# A nanobody against an HTH cro/C1-type domain-containing protein

A helix-borne phenylalanine, large and hydrophobic among charged neighbors, marks this site on the target, an HTH cro/C1-type domain-containing protein. The binder is a nanobody, numbered sequentially along its chain rather than by an antibody scheme. All structures and binding effects here are computed, not measured.

Target sequence: MRTRIKEFRARHDLTQVDLTRMVNVRRETIVFLEKGEYNPPLKLAAKISYQFHEPIEVVFLFDSDELH

Starting nanobody: QVQLVESGGGLVQAGASLRLSCAASGSISSIYILSTGWYRQAPGKQRELVAAIGGGGRYTNYADSVKGRFTISRDRAKNMVYLQMNSLKPEDTAVYYCNFEYYTDDDYDESWGQGTQVTVSS

Folding the sequences together gives this model.
Amino acid sequence: MRTRIKEFRARHDLTQVDLTRMVNVRRETIVFLEKGEYNPPLKLAAKISYQFHEPIEVVFLFDSDELH
Amino acid sequence: QVQLVESGGGLVQAGASLRLSCAASGSISSIYILSTGWYRQAPGKQRELVAAIGGGGRYTNYADSVKGRFTISRDRAKNMVYLQMNSLKPEDTAVYYCNFEYYTDDDYDESWGQGTQVTVSS
């Protein structure tokens, strides 16, 4: 999975720390998520996308081979 | 809830090594681990990140002051997290805490251990 979290954070003038406060996780979780460490739990993905006013599928991008 | 127990702290001379262990127990089979790691707090200072490893096990993050000296690792089968601390310095003196950050179903939670004292004398 790839994410556009860094891009959308920049559009909203948010740091990683700012985002962690908004979705109530530690900074390390956002750091690792931006690196593509794991697929987030659905609720976490939804909370992050909600802060950006975007659908989940715009912020979190599955590779085609992950869906087969 | 996940319960954490740290071990491996102690008093050592500068230049020595220590290995900290963190044993996780409780409702482990039903959680999604976001991150786990080690933090430390010296007297009069704020708790700071030492090392973290992601839930997928692929990525690590280290404080600049410990890079090249400390190594974080996990044993997922045993639900253990380790911190190998080499070339210890007096400035590494602190209480070291283990942390797990996780989801249970749709609920976010985190667990902290009780802490283990590491004291490095010159």
């Amino acid at each position: 999975m790839r994410t556009r979290i860094k891009e959308f954070r920049a559009r909203h003038d948010l740091t990683q720390v700012d985002l962690t406060r908004m979705v109530n996780v530690r900074r390390e979780t956002i750091v690792f998520l931006e690196k593509g460490e794991y697929n987030p739990p659905l609720k976490l993905a939804a909370k992050i996308s909600y802060q950006f006013h975007e659908p989940i599928e715009v912020v979190f991008l599955f590779d085609s081979d992950e869906l087969h | 809830q996940v319960q954490l127990v740290e071990s491996g702290g102690g008093l050592v001379q500068a230049g020595a090594s220590l290995r900290l262990s963190c044993a996780a127990s409780g409702s482990i089979s039903s959680i999604y681990i976001l991150s786990t790691g080690w933090y430390r707090q010296a007297p009069g200072k704020q708790r700071e990140l030492v090392a973290a490893i992601g839930g997928g096990g692929r990525y690590t993050n280290y404080a600049d002051s410990v890079k090249g000296r400390f190594t974080i690792s996990r044993d997922r089968a045993k639900n253990m997290v380790y911190l190998q601390m080499n070339s210890l310095k007096p400035e590494d003196t602190a209480v070291y805490y283990c942390n797990f950050e996780y989801y249970t179903d749709d609920d976010y939670d985190e667990s902290w251990g009780q802490g283990t004292q590491v004291t490095v004398s010159s």

Each mutant is made from, and compared with, the best design so far, called the reference.

## Around target R26 and V25

E110D shortens a CDR3 side chain that forms a salt bridge with target R26. The mutation leaves the binder's predicted hold about as it was, and the reference stays. Aspartate keeps the bridge, so either acid seems to serve, although binder Y39 loses touch with R26.

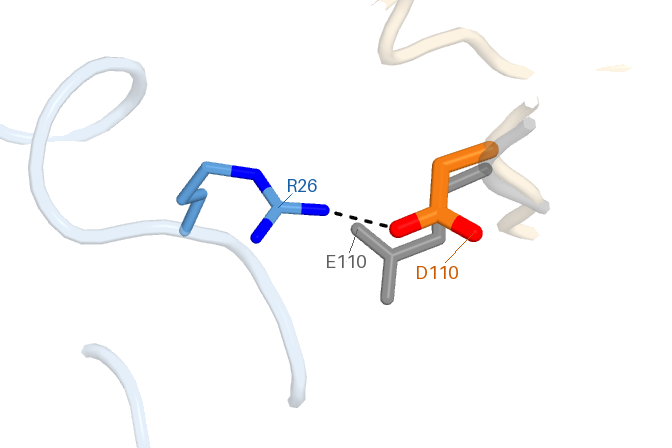
E110D beside target R26, with the old side chain gray, the new one orange and target residues blue. Each close-up shows one of several predicted models, with close polar atoms joined by dashes; the text follows the consensus of the predictions, so the two can differ.

N99T replaces a CDR3 asparagine that only grazes target R26. The modeled complex suggests much tighter binding, and this mutant becomes the reference. Threonine hydrogen-bonds to R26 and lies against it, while binder Y39 and W112 lose contact with that arginine and binder L34 gains a backbone hydrogen bond to target Y38. A hydroxyl beside a methyl group probably suits both the polar tip and the aliphatic stem of arginine.

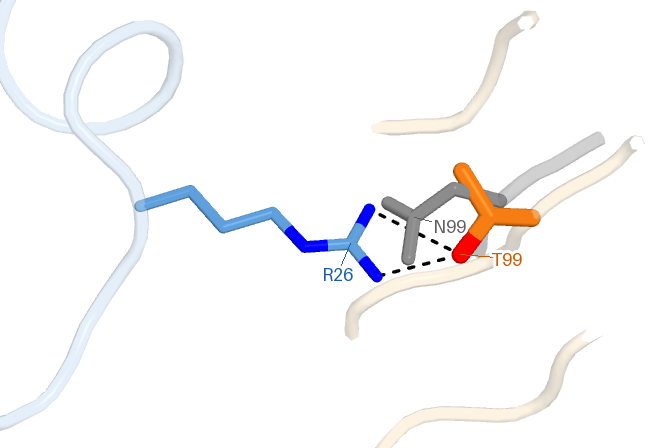
N99T with target R26.

Y108T removes a CDR3 ring that rests on target V25. Predicted affinity falls, and the mutation is dropped. Threonine still touches V25 and hydrogen-bonds to the backbone of target N24, and binder Y103 and D107 reach target K47. These polar gains apparently cannot replace the ring's broad surface.

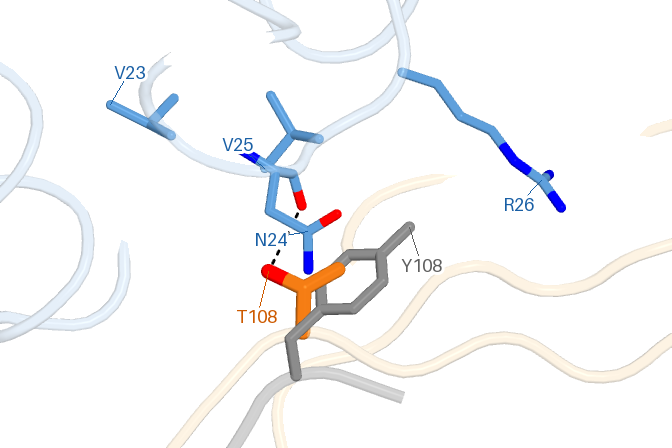
Y108T with target N24, V25 and R26.

## The loop at target E37

R58K changes a CDR2 arginine that hydrogen-bonds to the backbone of target G36 and, through its own backbone, to target E37. The predicted hold is tighter, and the new reference carries both N99T and R58K. Lysine gives up the G36 bond, keeps the backbone bond and settles against E37. Its slimmer, still positive side chain may fit better beside this acid.

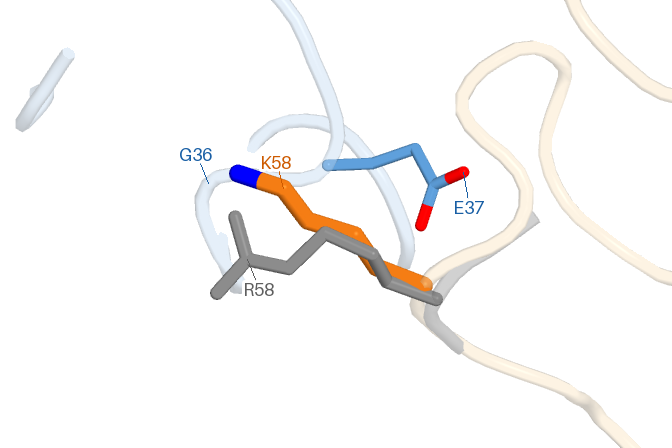
R58K with target G36 and E37.

## The face from target V25 to L44

S35E puts an acid in place of a CDR1 serine that touches target F32. Modeling suggests looser binding, so serine stays. Glutamate keeps that contact and forms a salt bridge with target R26, but it also sits near target E28, which loses its contacts with binder Y39 and A52. Repulsion between the acids likely outweighs the bridge.

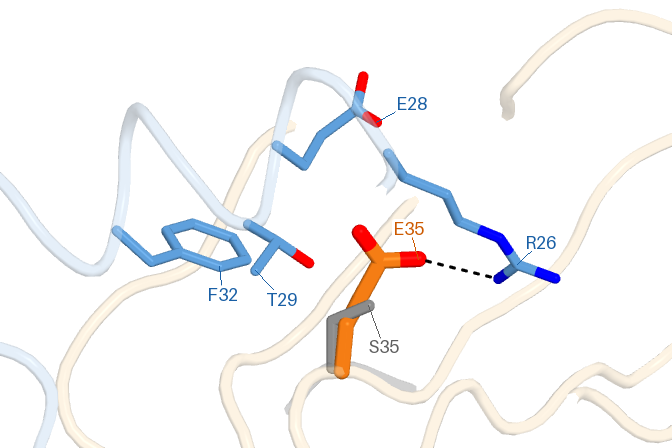
S35E with target R26, E28 and F32.

L34V shortens a CDR1 leucine that nestles among target T29, Y38, P41 and L44 and makes a backbone hydrogen bond to Y38. Computed affinity drops sharply, and the mutation is discarded. Valine touches T29 and Y38 but loses P41, L44 and the hydrogen bond. This largely hydrophobic patch seems to need leucine's reach and shape.

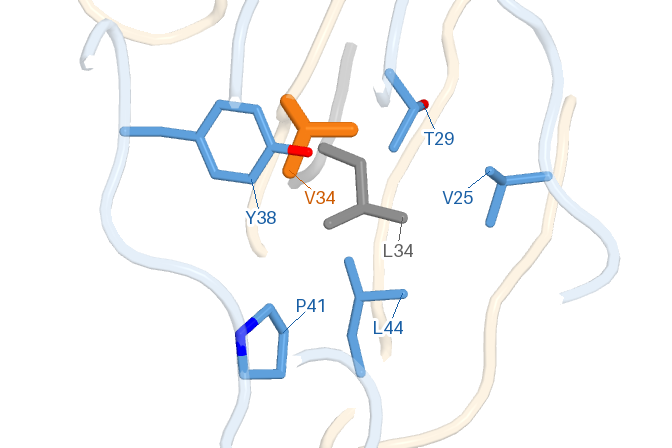
L34V with target T29, Y38, P41 and L44.

Y108V swaps the tyrosine on target V25 for a small hydrophobic residue. The modeled hold is far looser, so tyrosine remains. Valine touches target N24 instead of V25, and binder D106 loses target K43. Neither small, branched replacement matches the ring, though threonine's hydrogen bond may soften its loss.

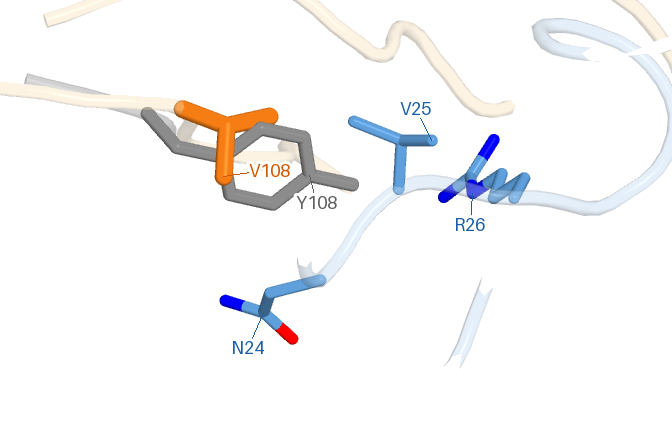
Y108V with target N24, V25 and R26.

Y103W enlarges a CDR3 ring that lies against target P41 and L44. The model points to much weaker binding, and the reference is unchanged. Tryptophan keeps those contacts and adds target K43, but binder L34 loses L44 and binder A52 loses target E28. The bulkier ring may crowd the patch it shares with L34.

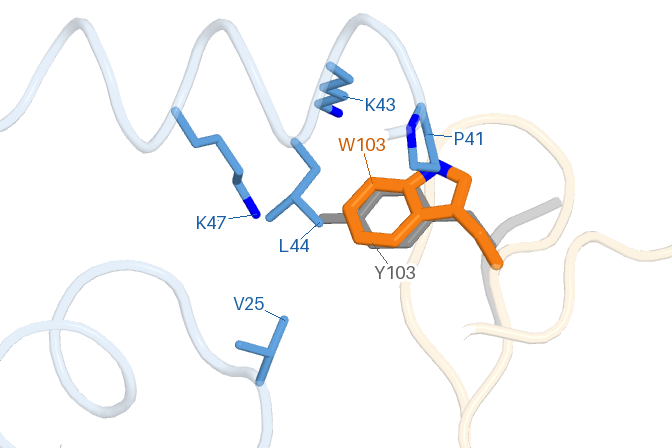
Y103W with target P41, K43 and L44.

L34E brings a charge to the leucine's place among target T29, Y38, P41 and L44. Predicted affinity falls steeply, and leucine is kept. The mutant yields no reliable bound arrangement, so its contacts cannot be read. Burying a carboxylate among mostly nonpolar groups is a plausible cost.

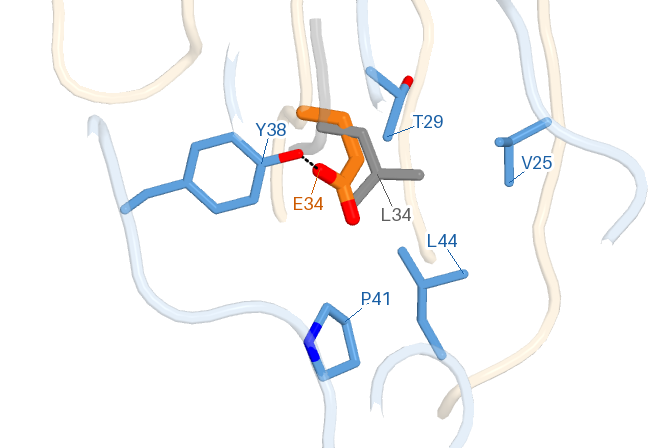
L34E with target T29, Y38, P41 and L44.

L34I offers the same target residues an isomer of leucine. The expected hold is far looser, and this mutation is also set aside. Again the model cannot place the binder with confidence. Hydrophobicity alone appears insufficient: isoleucine, like valine, branches next to the backbone, which may spoil the fit.

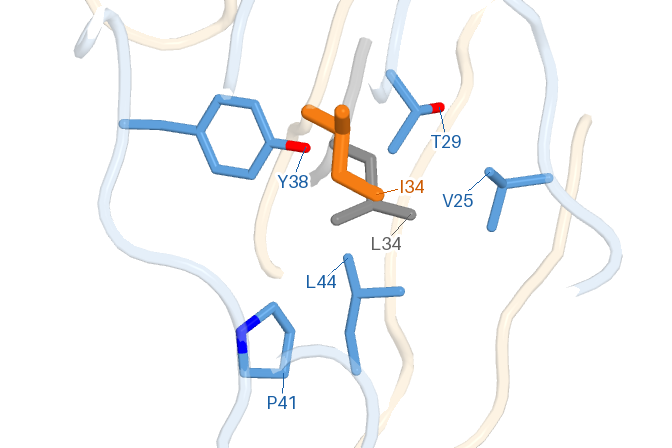
L34I with target T29, Y38, P41 and L44.

## CDR2 beside target F32

I53V trims a binder residue that has only marginal contact with target F32. The modeled complex suggests essentially unchanged binding, and the reference stands. Valine is just as peripheral, so the missing carbon probably contributes little to the interface.

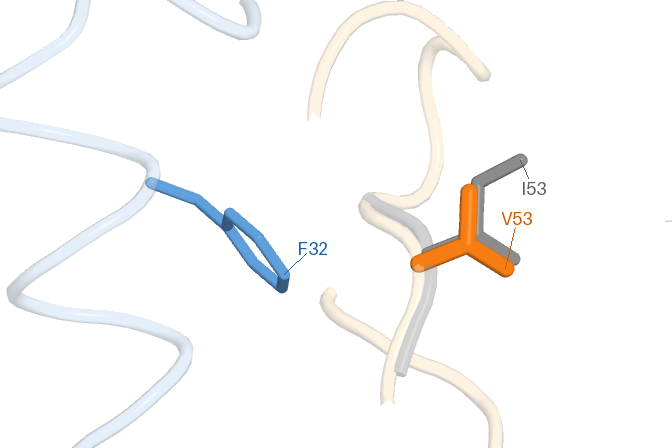
I53V with target F32.

G54S adds a side chain to a binder glycine that just brushes target F32 and E37. Computed affinity declines, so glycine stays. Serine presses against F32, while binder L49 loses target E28. Even a small side chain may shift how the nanobody sits here.

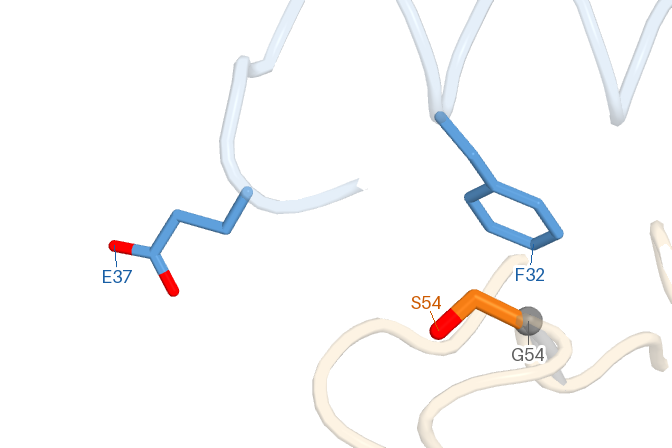
G54S with target F32 and E37.

## CDR3 from target R26 to K43

T99N restores the starting asparagine in place of the threonine that hydrogen-bonds to and lies against target R26. The predicted hold is much looser, and threonine is retained. Asparagine again scarcely reaches R26, and a regained hydrogen bond from binder Y39 to that arginine does not compensate. Threonine's direct contact thus seems to matter with K58 present too.

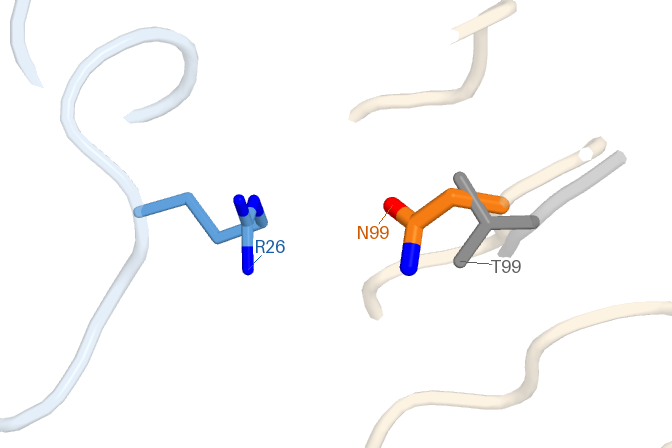
T99N with target R26.

Y103F takes the hydroxyl off the binder ring that meets target P41 and L44. Modeling indicates looser binding, and the mutation is not kept. Phenylalanine touches the same residues, while binder L49 loses target E28. The contacts do not explain why the hydroxyl helps, but tyrosine fares better than either aromatic alternative.

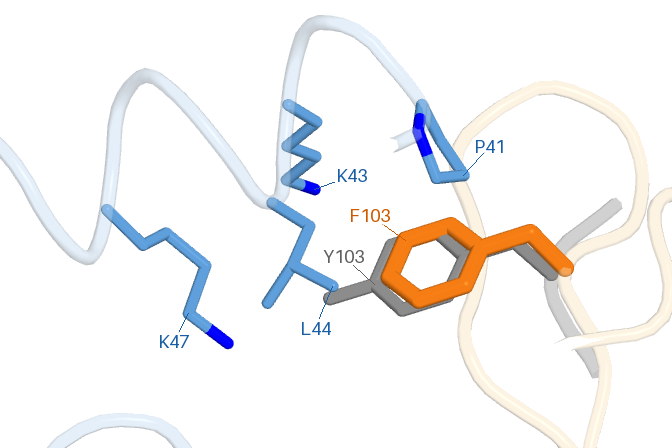
Y103F with target P41, K43, L44 and K47.

D106R reverses the charge of a binder residue that leans on target K43. Predicted affinity holds roughly steady, and the reference stays. Arginine makes little contact with K43, while binder D107 forms salt bridges with target K43 and K47. The neighboring acid may make up for the loss.

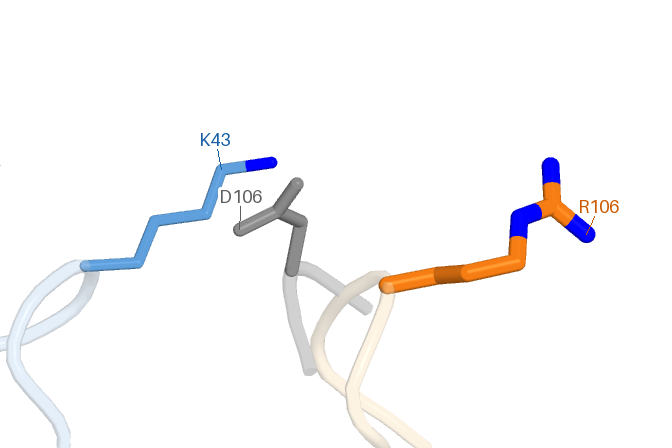
D106R with target K43.

## CDR1 against target Y38 and P41

Y32F removes the hydroxyl from a binder tyrosine that rests on target Y38 and P41 and hydrogen-bonds to the backbone of target N39. The predicted hold is tighter, and this mutant becomes the reference. Binder F32 keeps the ring contacts without the hydrogen bond. That bond may not have repaid the cost of stripping water from the hydroxyl.

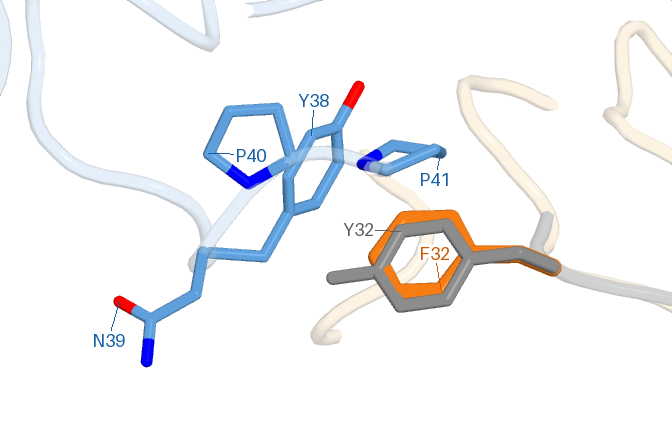
Y32F with target Y38, N39 and P41.

## The whole interface

The best design combines Y32F, R58K and N99T. It is predicted to bind far better than the start, with a confidently modeled interface.

Final nanobody: QVQLVESGGGLVQAGASLRLSCAASGSISSIFILSTGWYRQAPGKQRELVAAIGGGGKYTNYADSVKGRFTISRDRAKNMVYLQMNSLKPEDTAVYYCTFEYYTDDDYDESWGQGTQVTVSS

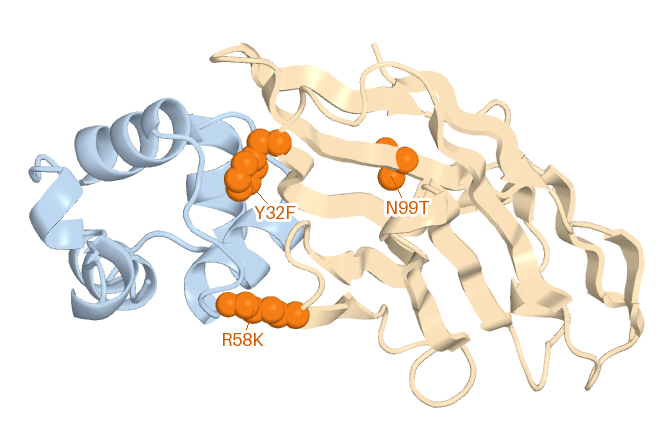
The final complex, with the target pale blue, the binder pale orange and the mutated side chains as orange spheres.

The predictions favor closely fitted side chains around target Y38, P41 and L44: leucine at binder position 34, phenylalanine at 32 and tyrosine at 103. They also favor tyrosine at 108 against target V25, and threonine at 99 against target R26, which pairs with either acid at 110. Target E37 is held by CDR2 backbone hydrogen bonds, with lysine preferred to arginine at 58. Beside target F32, serine at binder position 35 and glycine at 54 do better than the larger residues tried, while 53 and the more distant 106 tolerate their substitutions.

The models argue against charge or branching next to the backbone at 34, an acid at 35 near target E28, tryptophan or phenylalanine at 103, asparagine at 99 and small residues at 108. Extra hydrogen bonds and salt bridges do not appear to rescue a mutant that loses close packing.